Target, a lipocalin-like domain-containing protein from Streptomyces: MSKQRWVGTVLLSLSMGLVSGCLGSPEPQAEHVTRSDLVGEWHAGGMCDSSVRLEEDGSARVSRWPTALNDKGRIAQRKNGTGTWMLETFQGKQELKVKLGKTFETVLLRQSDGRLMLLQIPGDDPDNSIGCRFMRVHEPS

Starting design, a 70-residue minibinder: GERRLYFYRKRYENISAEFFEENGPKASFEEFKKFFEELRKKNPNKYMPEEIKFAKKLWPYLKRLYLKLR

Predicted structure:
Amino acid sequence: MSKQRWVGTVLLSLSMGLVSGCLGSPEPQAEHVTRSDLVGEWHAGGMCDSSVRLEEDGSARVSRWPTALNDKGRIAQRKNGTGTWMLETFQGKQELKVKLGKTFETVLLRQSDGRLMLLQIPGDDPDNSIGCRFMRVHEPS
Amino acid sequence: GERRLYFYRKRYENISAEFFEENGPKASFEEFKKFFEELRKKNPNKYMPEEIKFAKKLWPYLKRLYLKLR
């Protein structure tokens, strides 16, 4: 038995459809995440077009990581670089913390169709935000 | 809600990281308050005075975060 996959994503989405507001993610909170679940390479497609690699030793590498949005809510700045990461719990919910240079990033841990998803919300404006949804990259072969 | 909390934490995680980098991880919350007031004077429409109460509630967390990931 591995971590529980959340099968009812469609039902949760319908429930969240009853809540008006600025929800950045209808996907439910991931539970019982381990470091081994996080180690590896992750990619966000679409406008985010970004990758992050988490290493077992706590090091992290990001490619094209969104760092800022413009006035129209689109990605305006990106960063390549290395840093560190840890799995942390804040108020009963597990999160991924990443330090890139002098800045901390809180990456949310959600489930999407039974799979762990990393949710990065770039920018600093709660009224003008997007969500970058990173899914684990399967090894090519 | 969760979205608002996310952005407020992100804001203070980064403000406190800058503060600890300049003043060391043993610097006090009272010293942080002075640092925050100077930041507020430069950006009065961005940072409201009541926000320091939120930072106070987060202070043990902000110190721990800096120490773990510095």
């Amino acid at each position: 038995m591995s971590k529980q996959r959340w099968v009812g994503t469609v039902l949760l989405s319908l429930s969240m459809g009853l809540v008006s507001g600025c929800l950045g993610s209808p996907e439910p909170q991931a539970e019982h995440v381990t470091r081994s679940d996080l180690v590896g390479e992750w990619h966000a497609g679409g406008m985010c077009d970004s990758s992050v690699r988490l290493e077992e030793d706590g090091s992290a590498r990001v490619s094209r990581w969104p760092t800022a949005l413009n006035d129209k809510g689109r990605i305006a700045q990106r960063k390549n670089g290395t840093g560190t990461w840890m799995l942390e719990t804040f108020q009963g919910k597990q999160e991924l913390k990443v330090k890139l240079g002098k800045t901390f990033e809180t990456v949310l841990l959600r489930q999407s169709d039974g799979r762990l998803m990393l949710l990065q919300i770039p920018g600093d404006d709660p009224d003008n935000s997007i969500g970058c949804r990173f899914m684990r990259v399967h090894e090519p072969s | 809600g969760e979205r608002r909390l996310y952005f407020y934490r992100k804001r203070y995680e980064n403000i406190s990281a800058e503060f600890f980098e300049e003043n060391g991880p043993k610097a006090s919350f009272e010293e942080f308050k002075k640092f925050f007031e100077e930041l507020r004077k430069k950006n009065p429409n961005k940072y409201m005075p009541e926000e320091i109460k939120f930072a106070k509630k987060l202070w043990p967390y902000l110190k721990r975060l800096y120490l773990k990931l510095r």

The site spanned several of the target's strands, which offered hydrophobic side chains (Met86, Phe90, Phe104, Leu108) among charged ones (Glu88, Glu95, Lys97), plus a loop from Ile121 to Ser129. The binder met this surface mainly with its first and third helices. All structures and outcomes here were computed, and none was measured.

## Variant 1: Glu2→Val, Tyr6→Val, Glu13→Ile, Asn14→Ile

These mutations all fell in the binder's first helix. Glu2 had formed a salt bridge with the target's Arg110, and Tyr6 had hydrogen-bonded to the Thr106 backbone while lying against Thr106, Leu108 and Ile121. Glu13 had engaged the target's Lys97, Phe104 and Thr106, and Asn14 the Phe104 backbone.

With all four swapped in, the binder was predicted to be far weaker than the starting design, and no reliable pose emerged. Losing so many polar groups may have unmoored the helix, but no single mutation could be blamed.

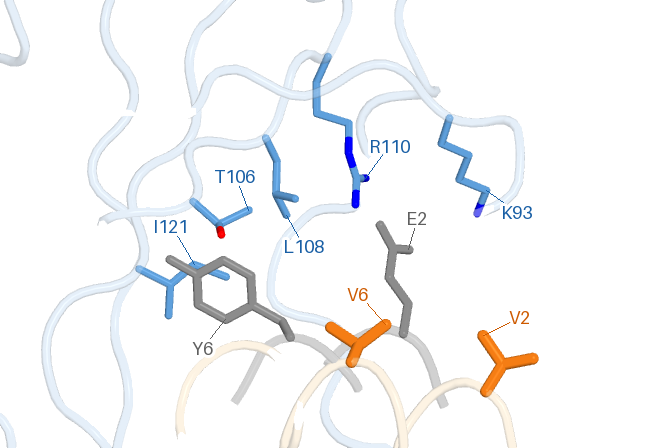
Tyr6→Val and Glu2→Val laid onto the earlier pose near the target's Thr106, Leu108, Arg110 and Ile121, with old side chains gray, new ones orange and target residues blue. In every panel, a dashed line is a polar contact in that particular model; some don't hold up in repeat predictions, and the text doesn't count them.

## Variant 2: Tyr6→Phe

This mutation removed only the hydroxyl of Tyr6, which had bonded to the target's Thr106 backbone. Compared with the starting design, it produced tighter predicted binding and became the current lead.

Phe6 gave up the hydrogen bond, stayed against the target's Thr106, Leu108 and Ile121, and added Leu23. This greasy patch seemed to prefer a wholly nonpolar ring.

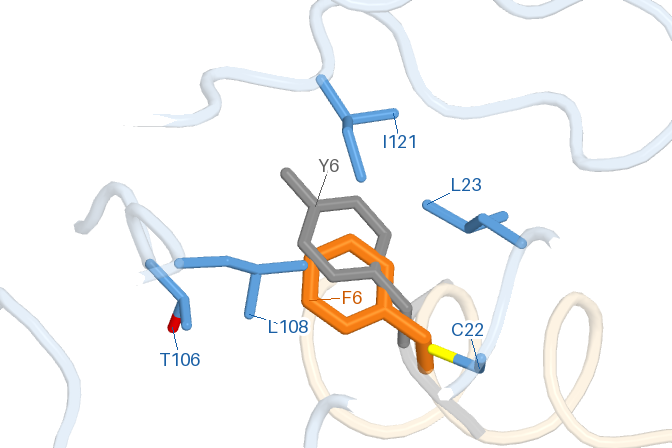
Tyr6→Phe, with the old binder laid onto the new pose, beside the target's Leu23, Thr106, Leu108 and Ile121.

## Variant 3: Asn14→Asp

The binder's Asn14 had rested on the target's Thr103 and hydrogen-bonded to the Phe104 backbone. With Asp there, predicted affinity fell below the current lead's.

Asp14 only grazed those residues. The binder's Lys10 switched its backbone bonds from the target's Ile121 and Gly123 to Phe104, and its Lys68 lost a salt bridge to Glu88. Asparagine's amide can donate a hydrogen bond and charged aspartate cannot, which may explain the drop.

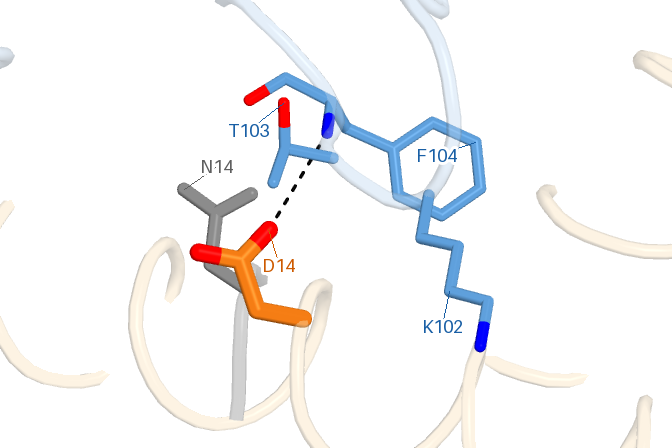
Asn14→Asp beside the target's Lys102, Thr103 and Phe104.

## Variant 4: Glu13→Arg

The binder's Glu13 had paired with the target's Lys97, leaned on Phe104 and hydrogen-bonded to Thr106. Reversing its charge was predicted to leave the binder holding on far less tightly.

No dependable pose was found. Most likely, a longer, positive side chain facing Lys97 turned attraction into repulsion.

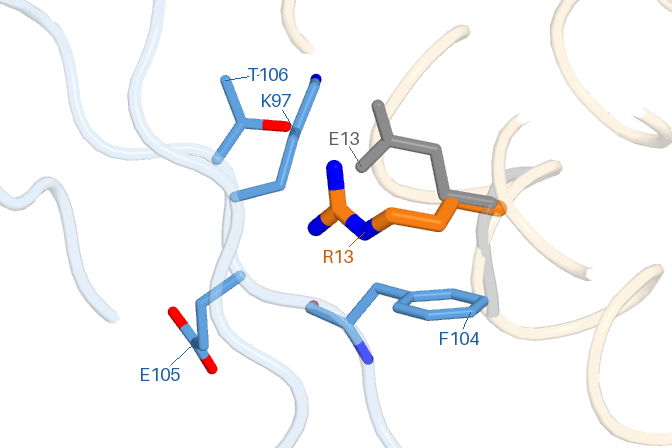
Glu13→Arg laid onto the earlier pose near the target's Lys97, Phe104 and Thr106.

## Variant 5: Leu65→Ile

Leu65, in the binder's third helix, had lain against the target's Lys97 and Phe104. Changing it to Ile moved predicted binding essentially nowhere, so Leu stayed.

Ile65 kept Phe104 and traded Lys97 for Met86, apparently an even exchange for an equally large hydrophobe.

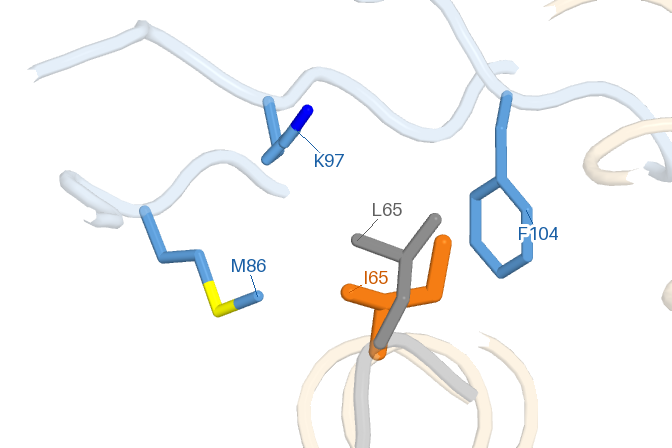
Leu65→Ile beside the target's Met86, Lys97 and Phe104.

## Variant 6: Phe6→Met

The binder's Phe6 had covered the target's Leu23, Thr106, Leu108 and Ile121. For Met, the computed change in binding was a decrease.

Met6 no longer reached Leu23, and neighboring polar contacts were reshuffled, with the binder's Lys10 leaving the target's Ile121 and Gly123 for Glu105. A flexible chain probably filled the patch less well than a flat ring.

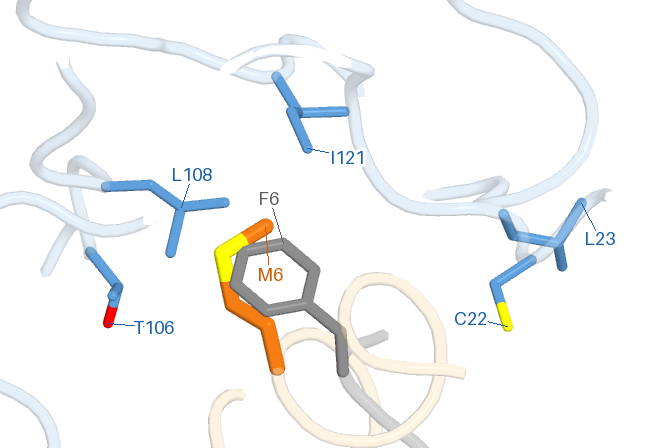
Phe6→Met beside the target's Leu23, Thr106, Leu108 and Ile121.

## Variant 7: Leu69→Phe

In the current lead, Leu69 ended the third helix against the target's Thr84, Trp85, Met86, Lys97 and Phe104. Swapping in Phe gave a stronger predicted binder, which took over as the lead.

Phe69 kept those neighbors and also reached Lys99, while the binder's Lys68 settled against the target's Glu88. The larger ring plausibly buried more surface, including the nonpolar stems of the lysines.

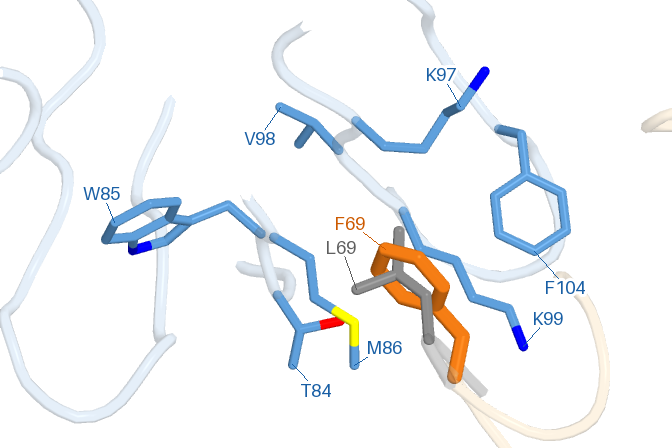
Leu69→Phe among the target's Thr84, Trp85, Met86, Lys97, Lys99 and Phe104.

## Variant 8: Asn45→Asp

Asn45 sat in a binder loop with no lasting target contact. Against the current lead, Asp produced equivalent predicted binding and was not kept. It too stayed clear of the target, so its charge presumably had little to act on.

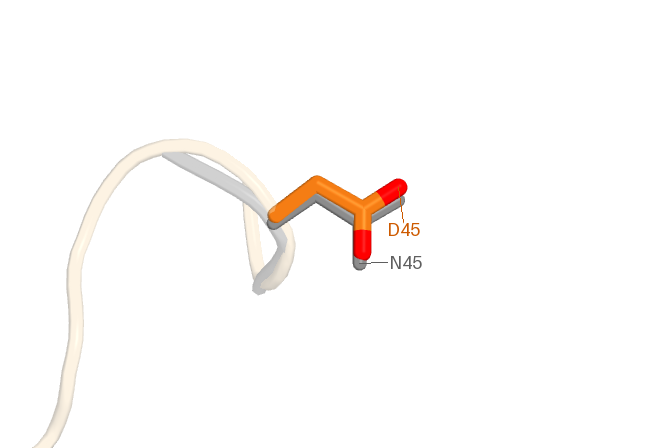
Asn45→Asp, with no target residue close enough to draw.

## Variant 9: Arg3→Leu, Arg9→Lys, Lys53→Glu, Arg70→Gln

The binder's Arg3 had touched the target's Leu23 and Pro126 and hydrogen-bonded to Ser129. Arg9 had lain on the target's Phe90 and paired with Glu95, close to the like-charged Lys97. Lys53 and Arg70 had no steady partners. Together, the mutations improved predicted affinity, and all four entered the current lead.

Leu3 kept Leu23 and Pro126 without the hydrogen bond, Lys9 reproduced arginine's contacts, Glu53 brushed the target's Leu11, and Gln70 remained free. The binder's Glu13 lost its bond to Thr106 and sat near Glu95. Leucine may have suited its nonpolar neighbors, or the reduced positive charge may have helped, but neither was tested alone.

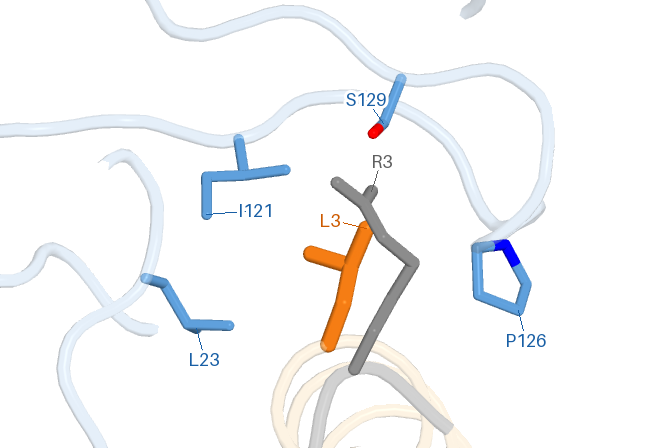
Arg3→Leu, with the old binder laid onto the new pose, near the target's Leu23, Pro126 and Ser129.

## Variant 10: Glu21→Asp

Glu21, in the binder's first helix, had made no consistent contact. Shortening it to Asp was expected to leave binding about as tight, and the lead was unchanged.

Asp21 just skimmed the target's Lys102. Contacts appeared elsewhere with the target's Lys3, Trp6 and Val10, without evident benefit.

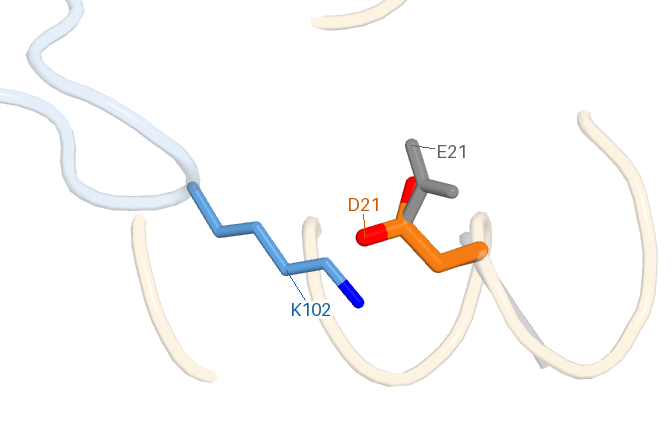
Glu21→Asp near the target's Lys102.

## Variant 11: Tyr47→Phe

The binder's loop residue Tyr47 had no regular partner on the target. Removing its hydroxyl pushed predicted binding neither up nor down, so Tyr remained. Phe47 likewise stayed off the interface, although the binder's Glu13 regained its bond to the target's Thr106.

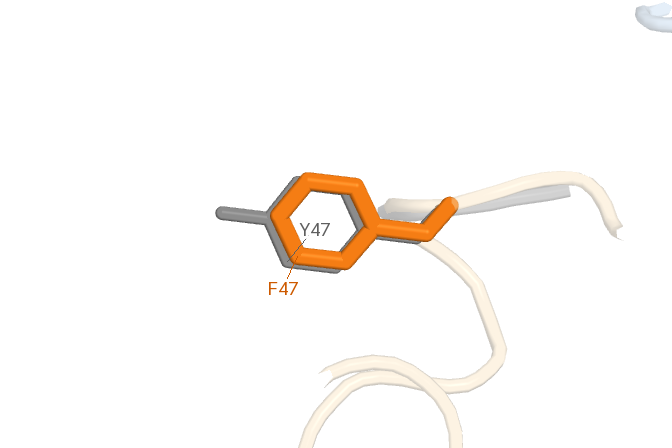
Tyr47→Phe, with no target residue near enough to show.

## Variant 12: Leu58→Ile

Leu58, in the binder's third helix, had rested on the target's Phe90. The modelled effect of Ile was a decrease in binding.

Ile58 still met Phe90, and the Glu13 bond to the target's Thr106 returned, so the contacts did not explain the loss. Isoleucine branches close to the backbone and may have fitted this helical position less comfortably.

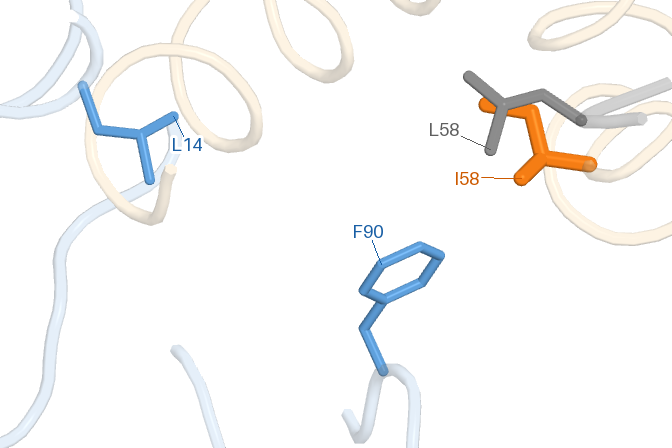
Leu58→Ile beside the target's Leu14 and Phe90.

## Variant 13: Glu50→Arg, Lys57→Glu, Tyr61→Phe, Phe69→Tyr

Along the binder's third helix, Glu50 had touched the target's Val7, and Lys57 its Leu11 and Leu14. Tyr61 had lain on Phe90 and hydrogen-bonded to Lys97, while Phe69 occupied the patch around Met86. With these swaps, the binder ended up far weaker in the prediction.

Arg50 and Glu57 lost hold of the target, and Phe61 kept Phe90 but not the Lys97 bond. Tyr69 gained backbone hydrogen bonds to the target's Met86 and Lys97 but left Thr84 and Trp85. Any of these changes could have contributed.

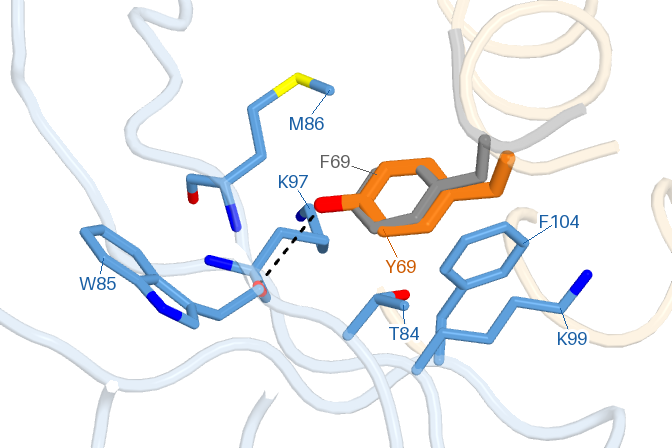
Phe69→Tyr among the target's Thr84, Trp85, Met86, Lys97, Lys99 and Phe104.

## Variant 14: Ile15→Ala

Ile15, in the binder's first helix, had no persistent target contact. Relative to the current lead, Ala produced looser predicted binding.

Ala15 made no steady contact either, and the interface even gained some elsewhere, so contacts offered no explanation. Ile15 may have supported the binder's own fold.

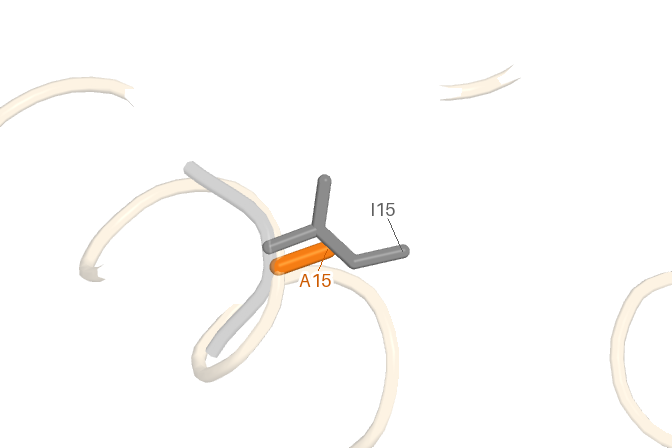
Ile15→Ala, with no target residue within drawing range.

## Variant 15: Asn45→Asp

This loop mutation was tried on the newer lead, where Asn45 still lacked a steady partner. Predicted affinity held at about the lead's level, and Asn stayed.

This time the Asp45 backbone hydrogen-bonded to the target's Lys3, which the binder's Met48 also touched. These peripheral contacts seemed to be worth little.

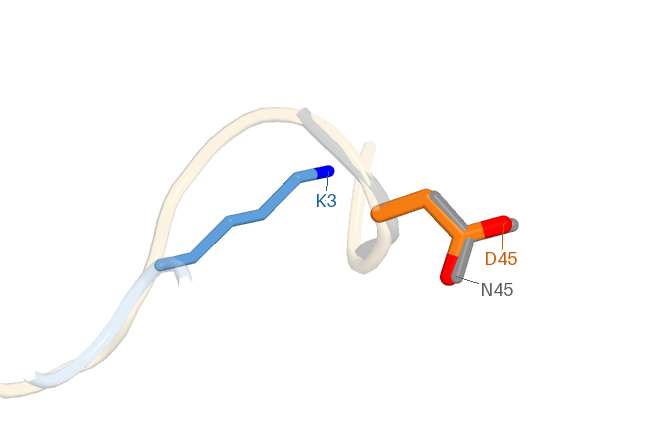
Asn45→Asp near the target's Lys3.

## Variant 16: Leu3→Ala, Phe6→Ile, Phe54→Ala, Tyr61→Glu

The binder's Leu3 had touched the target's Leu23 and Pro126, and Phe6 the patch around Leu108. Phe54 had covered the target's Val10 and Leu14, while Tyr61 engaged Phe90 and Lys97. This combination was predicted to bind much less tightly.

Ala3 made only glancing contacts, Ile6 lost Leu23 and Ile121, and Ala54 met only the target's Leu11. Glu61 dropped the Lys97 bond and approached the like-charged Glu88. The binder's Phe7 also lost part of its hold on the target loop. Reduced packing and charge repulsion were both plausible causes, though inseparable here.

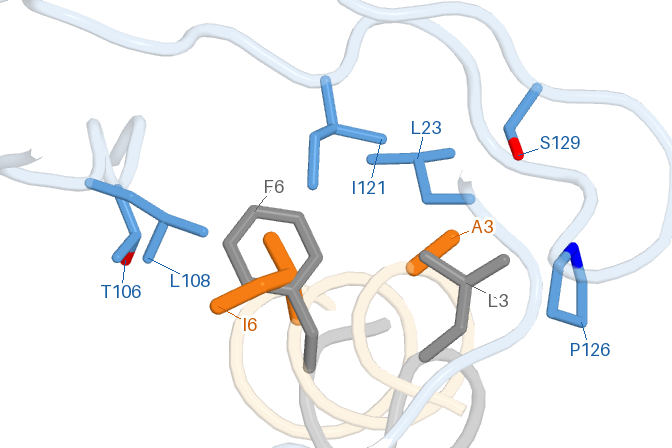
Phe6→Ile and Leu3→Ala near the target's Leu23, Thr106, Leu108, Ile121 and Pro126.

## Variant 17: Asn14→Leu, Tyr61→Met, Tyr66→Arg, Phe69→Leu

The binder's Asn14 and Tyr61 had hydrogen-bonded to the target's Phe104 backbone and Lys97, respectively. Tyr66 had grazed Phe104, and Phe69 had packed broadly beside it. Together, the mutations pushed predicted binding sharply downward.

Leu14 and Met61 in the binder kept their packing but lost those bonds, Arg66 found no partner, and Leu69 only brushed the target's Lys99. The binder's Glu13 and Ala17 also came away from Phe104. Leu69 had packed well in earlier designs, so its retreat probably reflected the combination.

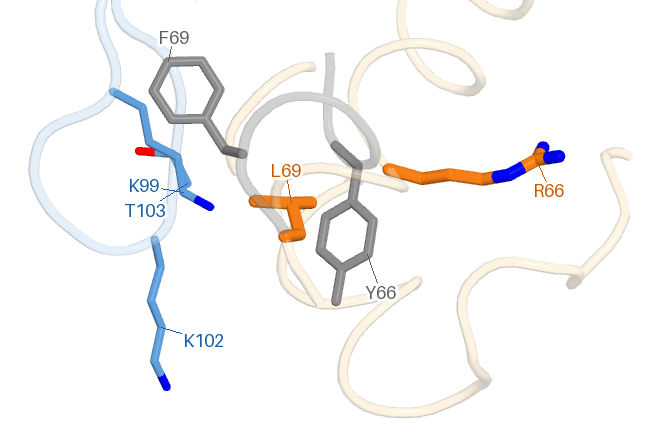
Phe69→Leu and Tyr66→Arg, with the old binder laid onto the new pose, near the target's Lys99, Lys102 and Thr103.

## What the target wanted

The best design was variant 9, carrying Arg3→Leu, Tyr6→Phe, Arg9→Lys, Lys53→Glu, Leu69→Phe and Arg70→Gln. It had a confidently modelled interface and was predicted to bind far better than the start.

Final sequence: GELRLFFYKKRYENISAEFFEENGPKASFEEFKKFFEELRKKNPNKYMPEEIEFAKKLWPYLKRLYLKFQ

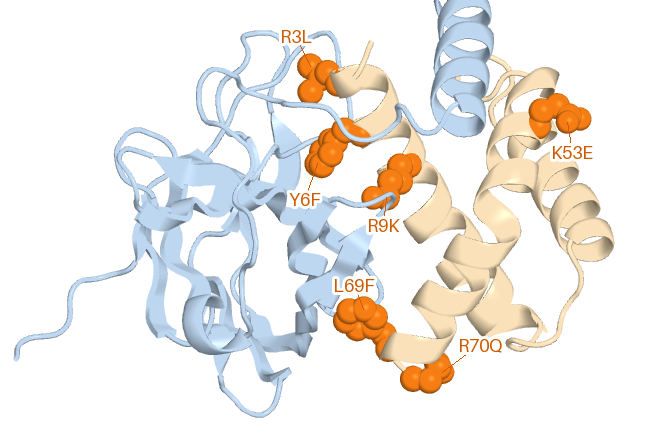
The final complex, with the target pale blue, the binder pale orange and side chains that differ from the start as orange spheres.

The predictions favored phenylalanine at two binder positions: 6, against the target's Leu23, Leu108 and Ile121, and 69, against Met86, Phe104 and their neighbors. Between these anchors, they favored an acid at 13 facing the target's Lys97 and an amide at 14 for the Phe104 backbone. Position 58 preferred Leu over Ile beside the target's Phe90, whereas 65 accepted either.

The binder's Phe7 on the target loop, Lys9 beside Glu95, Phe54 on the target's Val10 and Leu14, and Tyr61 between Phe90 and Lys97 also carried the modelled interface, though none was tested alone. Conservative mutations at binder positions 21, 45 and 47 made little difference. The predictions argued against a positive charge at 13, a negative one at 14, a flexible chain at 6, stripping several interface side chains at once, and trimming Ile15 merely because it lay off the interface.